# Side-chain replacements in a minibinder against methylmalonyl-CoA epimerase

The target was methylmalonyl-CoA epimerase from Candidatus Aminicenantes bacterium.

Target sequence: MKIKKIDHIGIAVENLEASLEYWADKLGLERGESEAIPERGVKVAYLYPEKGPALEFITPWGEESPVRKFLENRGEGVHHLCFKVENLKAVMAELKEKGLSFLQEEPVRGAAGAQVAFIHPRVFNGVLLEFKEKKPKKEVKDKRK

Starting binder sequence: NFVFLDPKHNKKTAKLMQRLMKKYAKKAGIEFDPKDYSKLDSSTIADLQWGAIDEIEKNPEKYEKEILQ

The two are predicted to dock like this:
Amino acid sequence: MKIKKIDHIGIAVENLEASLEYWADKLGLERGESEAIPERGVKVAYLYPEKGPALEFITPWGEESPVRKFLENRGEGVHHLCFKVENLKAVMAELKEKGLSFLQEEPVRGAAGAQVAFIHPRVFNGVLLEFKEKKPKKEVKDKRK
Amino acid sequence: NFVFLDPKHNKKTAKLMQRLMKKYAKKAGIEFDPKDYSKLDSSTIADLQWGAIDEIEKNPEKYEKEILQ
């Protein structure tokens, strides 16, 4: 029951297109698709290193975007870091035994059958940690995630 | 020191987080069901987590009092 890898790193930015262009140009990162998600108040895009986790860039979409509040309070930067784990319940139990608390009592099921839980950023140097288990046993025929 | 980090209060902290996430989602026009997050990707859930965290930080004594009851 170990951290398998970093699944992705979320980065909040004021100007999505400018940031994508700058990061991709200067660092040689491969660009993925960008997508506006108006019903969630965000626009997202991904940049990929040769190996390792994607960089998930998020920016406000609309006046009431939740990401806008983050930018106002904390500025641009790392929004969250997601670890991929094999058994989220087991990881949560182990970390609770070590004295850590999650923002949820139990894993919550998000989109594409993923289970997630979060640890408050004060525990890990200001970084909002997400733990994600990709699941389940049933045949899942959605897109690649 | 921070009651929200104490495992002894995790149940109350988790309920507080869900309540504040719902409030923030409503303000942002995001459909949120505390019993079923299946319509939200993990980044959107993280956004709502931040909304709740920031609300608590604005009023830490208020929410600490709620947790300690």

All the structures and binding outcomes that follow were computed, and none was measured.

## The start of the binder's second helix

We began with A46Q, in the binder's second helix, where the alanine rested against target H80 and F118. The calculation disfavored this candidate, and the starting design remained the parent. The model could not place the glutamine variant reliably, so we could only infer that a longer, polar side chain fitted poorly against those rings.

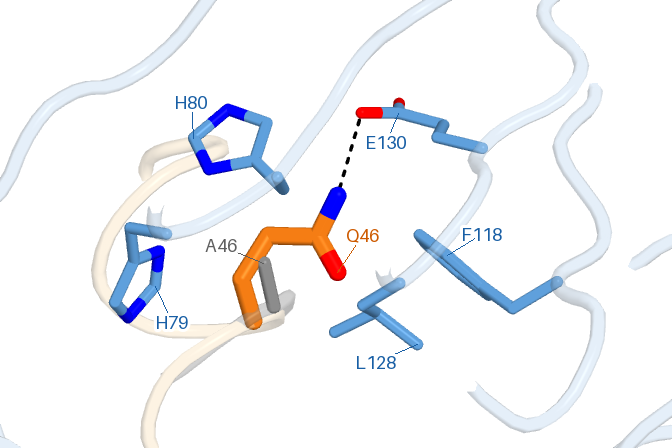
A46Q near target H79, H80 and F118, with the old side chain in gray, the new one in orange and the target's residues in blue. Here and below, any dashes link polar atoms that lie close in one sampled model; some don't hold up in repeat predictions, and the text doesn't count them.

Just before that helix, binder D41 formed a salt bridge with target R40. The replacement D41P was predicted to be neutral and was not kept. Proline still touched R40 but had no charge to offer it, which suggested that this salt bridge contributed little.

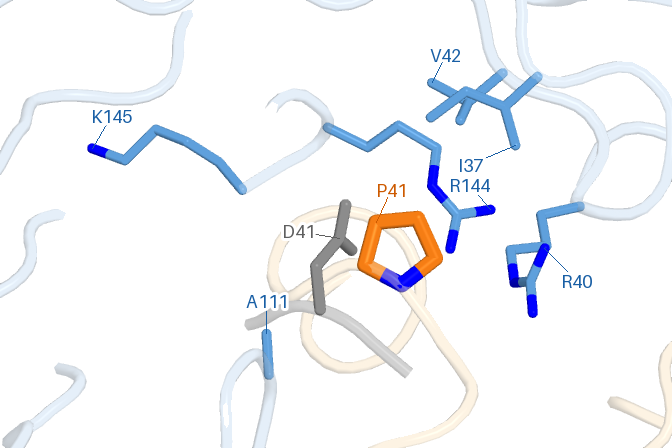
D41P with target I37, R40, V42 and A111.

Next came S42D, at a serine that hydrogen-bonded to target E130. This candidate was predicted to bind better and became the parent. The aspartate lay against target H8 and made a salt bridge with K132. It also sat near the target's acidic D7 and E130, but the pairing with lysine apparently outweighed that repulsion.

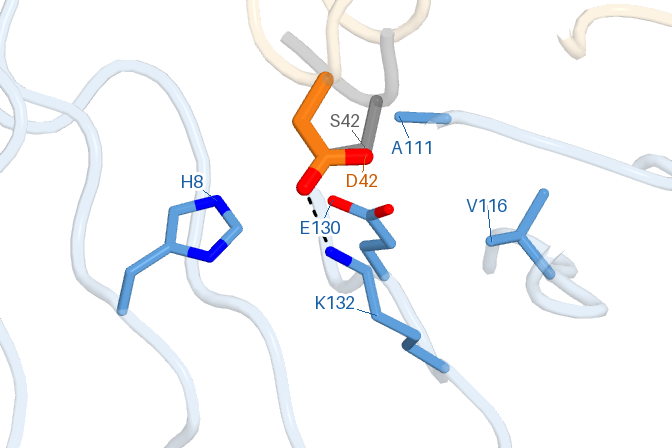
S42D among target H8, E130 and K132.

## Around the target's P66

In the binder's first helix, A28L replaced an alanine that touched target P66. The modelled interface improved, and the leucine was carried forward. It kept the contact with P66, and a larger side chain plausibly covered more of this edge of the target, although the immediate contacts offered little further explanation.

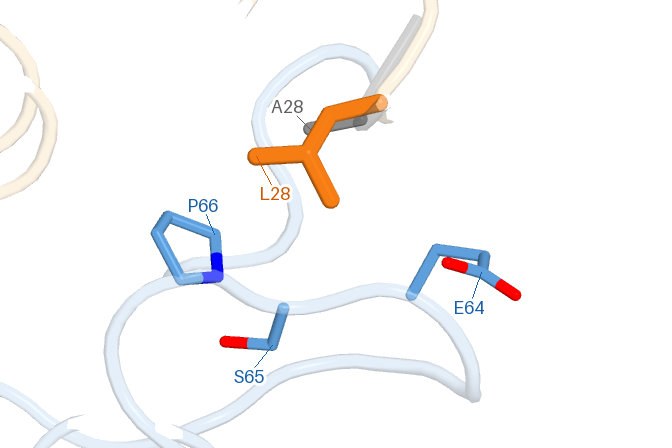
A28L beside target E64, S65 and P66.

Binder D47, in the second helix, also leaned on P66, while hydrogen-bonding to target H79. The calculation favored D47S, giving us a new parent. Serine preserved both interactions, and binder I30 and L28 gained contacts with target P66 and S65, respectively. Perhaps a small, neutral group supplied the hydrogen bond without the cost of partly burying a charge.

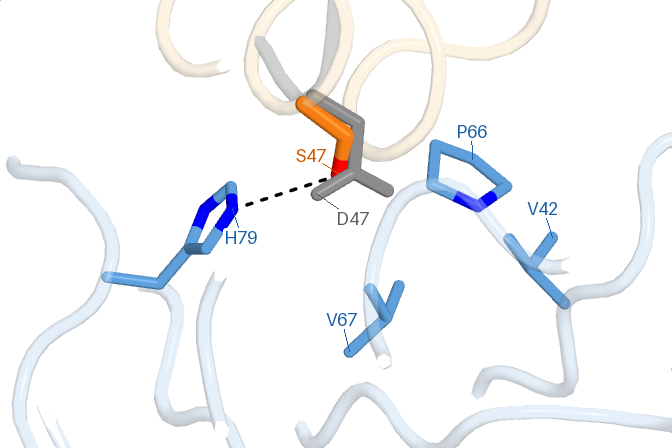
D47S with target V42, P66, V67 and H79.

## Along the second helix

T44Q lengthened a binder side chain that lay against target R40. The candidate was less likely to bind, by the model, so threonine stayed. Glutamine did add a hydrogen bond to the backbone of R40, but contacts disappeared elsewhere, including that of binder Y24 with target P66. Accommodating the longer chain may have shifted the binder enough to cancel the local gain.

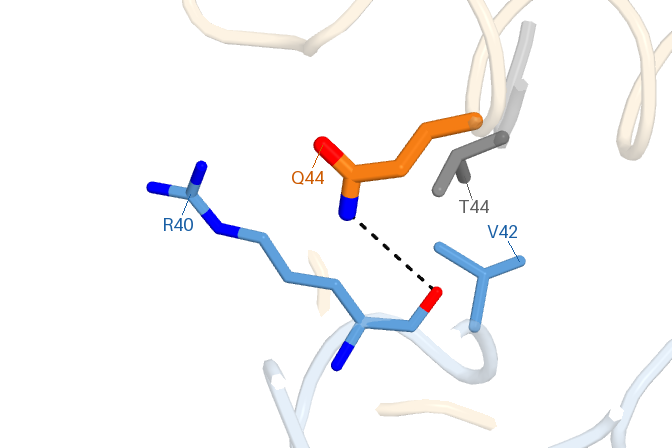
T44Q next to target R40 and V42.

Farther along, binder I53 nestled against target L103, H120 and P121. With I53R, the modelled interface deteriorated sharply, and the parent was retained. Arginine still reached H120 and P121, but it lost L103 and brought its positive charge close to target R74. The likely trouble was a combination of poorer hydrophobic packing and electrostatic repulsion.

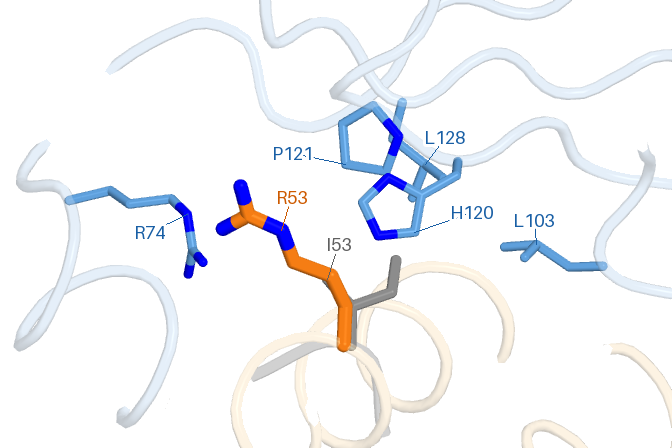
I53R among target R74, L103, H120 and P121.

## The loop between the helices

Binder Y37 touched target V108 and shared a backbone hydrogen bond with R109. Y37V was predicted to be deleterious and was dropped. Valine kept both interactions, so they did not explain the result. The neighboring binder S38 did lose its packing against R109, hinting that the large ring helped position the loop.

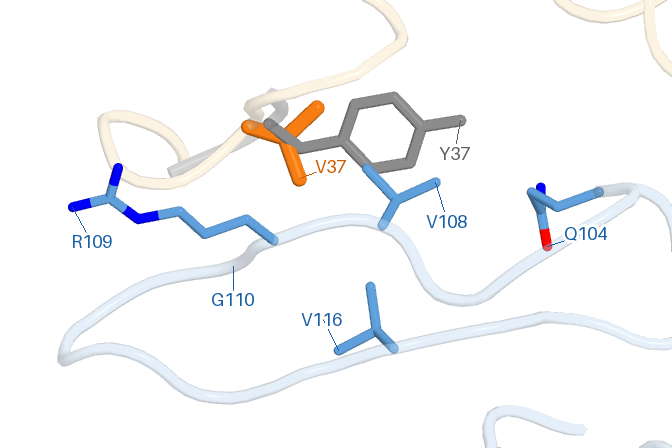
Y37V with target Q104, V108, R109 and V116.

In the same loop, L40P replaced a leucine lying against target R40. This candidate was predicted to bind far worse, and we kept the parent. Proline still touched R40, but hydrogen bonds were lost between binder D42 and target H8, and between binder N10 and target S101. Proline restricts the backbone and lacks an amide hydrogen, so it may have reshaped the loop and disturbed the wider fit.

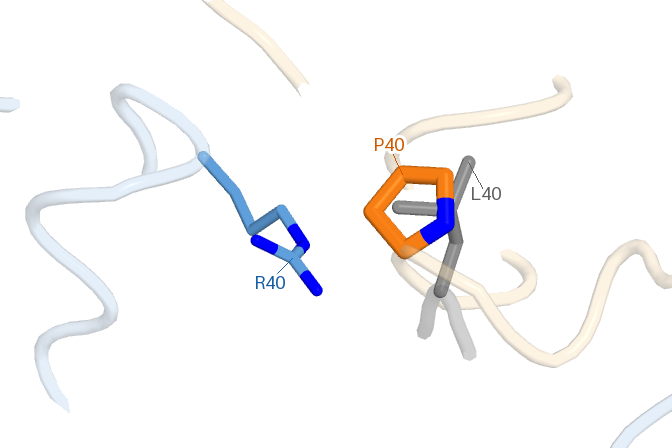
L40P beside target R40.

## Charges at either end of the second helix

Binder E57 formed a salt bridge with target R74, and E57Q removed the charge while keeping nearly the same shape. The calculation strongly disfavored it, leaving the parent in place. Glutamine rested against target H120 and P121 instead, and the salt bridge between binder D36 and target R109 also vanished. The negative charge facing R74 therefore seemed to be an important anchor.

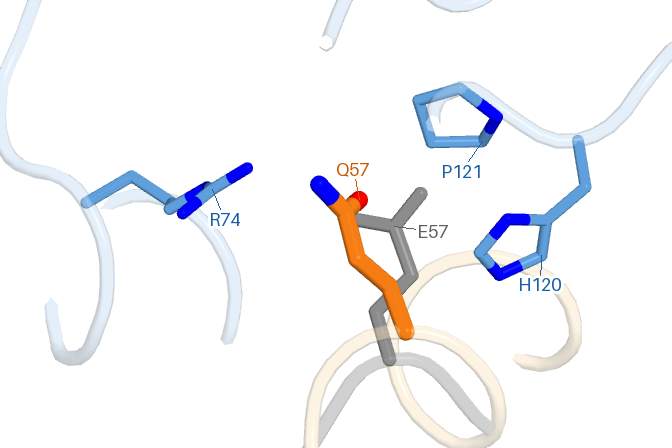
E57Q near target R74, H120 and P121, with the old binder laid onto the new pose.

Back at the start of the helix, binder D42 now hydrogen-bonded to target H8 and H80 and paired with K132, close to the acidic E56 and E130. D42E left predicted binding about the same, so aspartate stayed. Glutamate gave up the hydrogen bonds, touched H8 and A111, and kept the salt bridge. That shared pairing with K132 probably mattered more than the length of the acid.

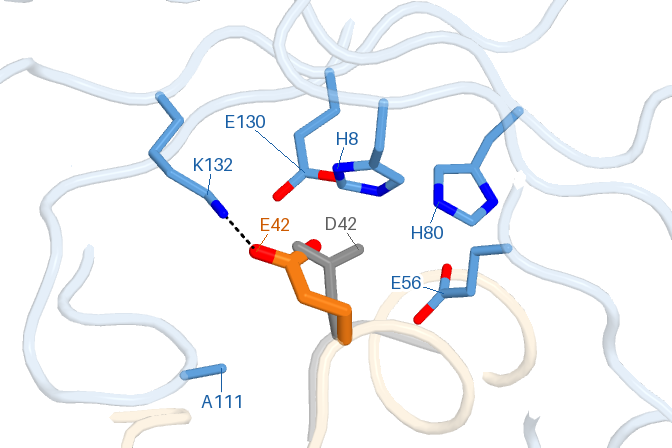
D42E among target H8, H80, A111, E130 and K132.

## The first helix and the N-terminal loop

We returned to binder L28, which by then covered target E64, S65 and P66. L28N was predicted to be neutral and was not adopted. Asparagine touched S65 and P66 and hydrogen-bonded to the backbone of S65. Taken with the earlier alanine, this suggested that the position benefited from reaching the target's loop, whether through nonpolar or polar contact.

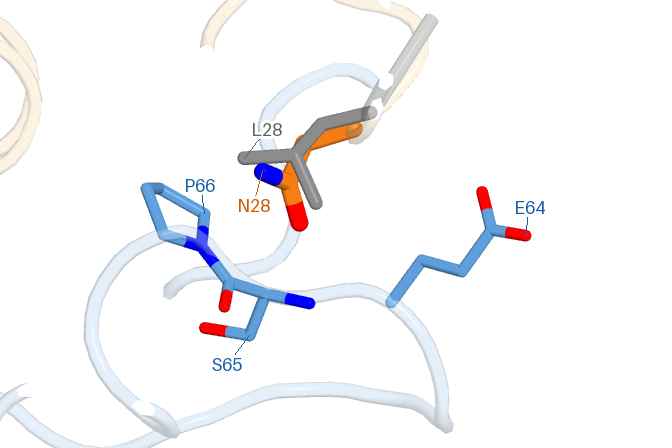
L28N beside target E64, S65 and P66.

Near the binder's N terminus, L5 lay against target H120, R122 and V123. The L5S candidate was more likely to bind, by the model, and it became the parent. Serine gave up those contacts, while its backbone formed hydrogen bonds with target S101. Removing the bulky side chain may have freed the binder's loop to settle alongside this stretch of the target.

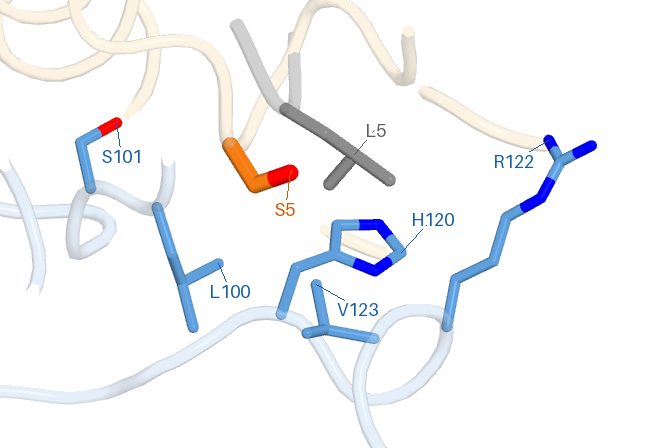
L5S with target L100, S101, H120, R122 and V123.

## The connecting loop near the target's R40

Binder K39 only grazed target R40. With K39F, the modelled interface was essentially unchanged, and the lysine stayed. Phenylalanine made equally scant contact, and a side chain so little engaged probably had little influence, whether charged or aromatic.

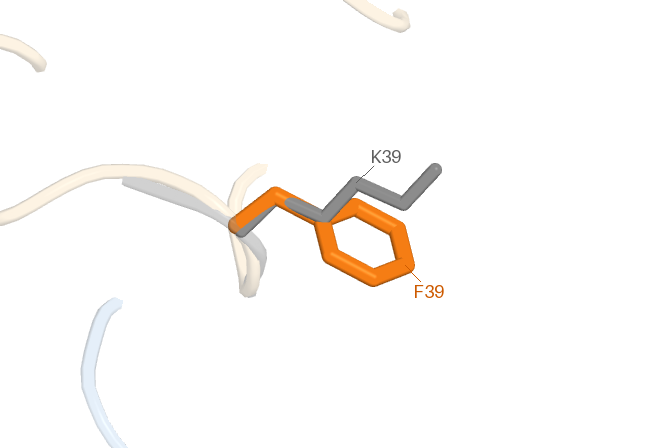
K39F, with no target residue close enough to be drawn.

I30A shortened a binder residue that rested on both R40 and P66 of the target. It was predicted to bind worse and was set aside. Alanine lost both contacts and merely brushed target E39, while binder S38 lost its side-chain interactions with target R109. The isoleucine had presumably filled a space that a methyl group could not.

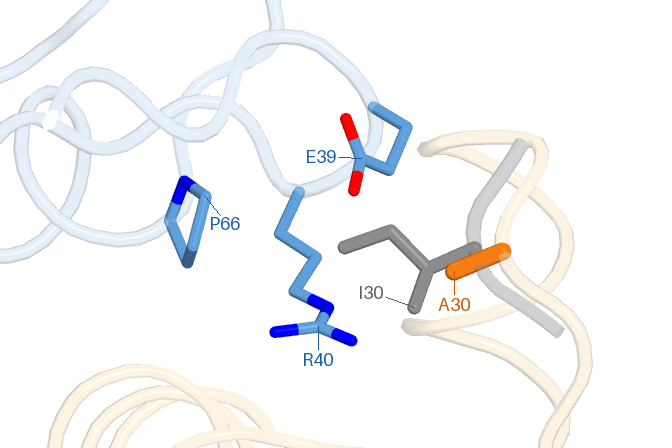
I30A near target E39, R40 and P66.

At the same position, I30F exchanged that isoleucine, with its contacts to R40 and P66, for an aromatic ring. The calculation had no real preference, so the parent stood. Phenylalanine lost P66 but still lay against R40. Alongside the alanine result, this pointed to a need for enough bulk to reach the target, with some freedom of shape.

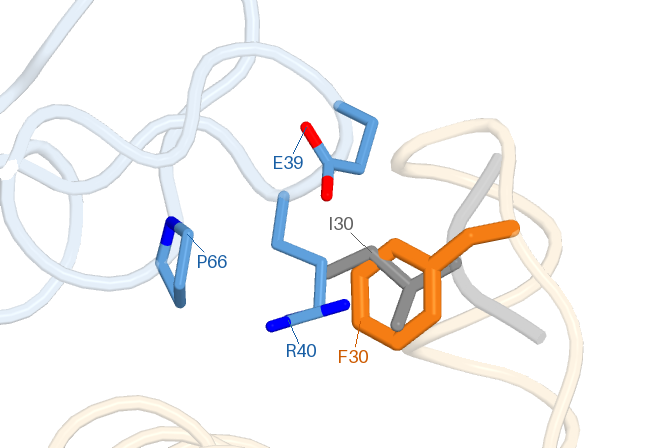
I30F near target E39, R40 and P66.

Binder D41 touched target I37 in this parent, besides forming its salt bridge with R40. D41Q was predicted to be neutral and was not carried forward. Glutamine kept the contact with I37 and traded the salt bridge for a hydrogen bond to target E35. As with proline, the charge here appeared dispensable.

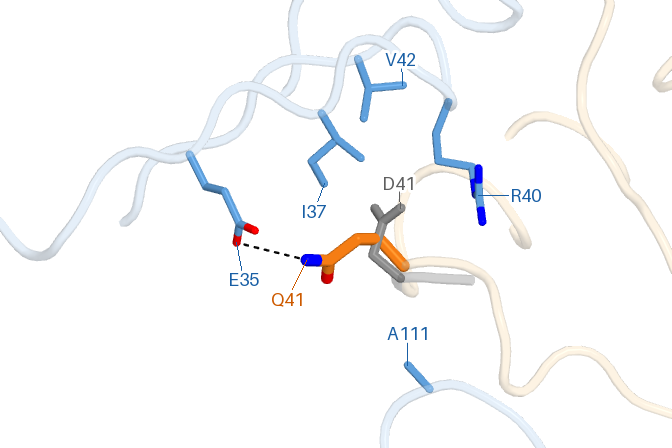
D41Q with target E35, I37 and R40.

## The interface as a whole

The best design carried L5S/A28L/S42D/D47S. It was predicted to bind far better than the starting design, and the model was confident in its interface.

Final binder sequence: NFVFSDPKHNKKTAKLMQRLMKKYAKKLGIEFDPKDYSKLDDSTIASLQWGAIDEIEKNPEKYEKEILQ

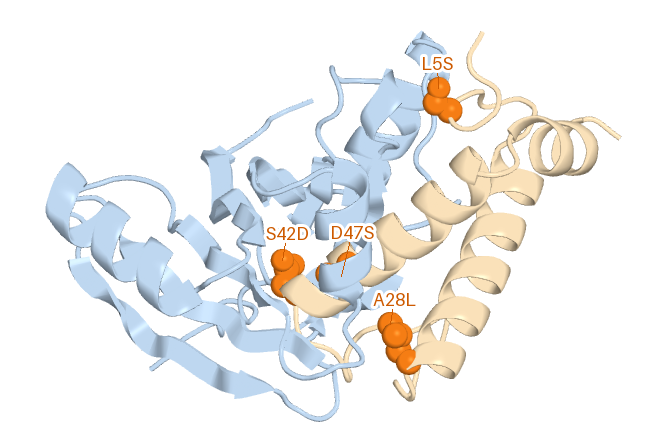
The final complex, with the target in pale blue, the binder in pale orange and the side chains that differ from the start as orange spheres.

So what did this target want? The predictions favored a second helix with an acid at each end: aspartate or glutamate at binder position 42 for target K132, and glutamate at 57 for target R74. Between them, they favored alanine at 46 against target H80 and F118, a compact threonine at 44, serine at 47 for target H79, and hydrophobic isoleucine at 53. Binder W50 lay among target F70, R74, H79, P121 and L128, but it was never replaced, so its contribution remained untested.

Around that helix, the calculation preferred serine at binder position 5, with its backbone beside target S101, and something larger than alanine at 28 and 30, near target P66 and R40. It also preferred tyrosine to valine at 37, while positions 39 and 41 tolerated the replacements tried.

The things to avoid, according to the model, were above all a positive charge at binder position 53, loss of the acid at 57 and proline at 40. Glutamine at 44 or 46 and smaller side chains at 30 or 37 were also disfavored.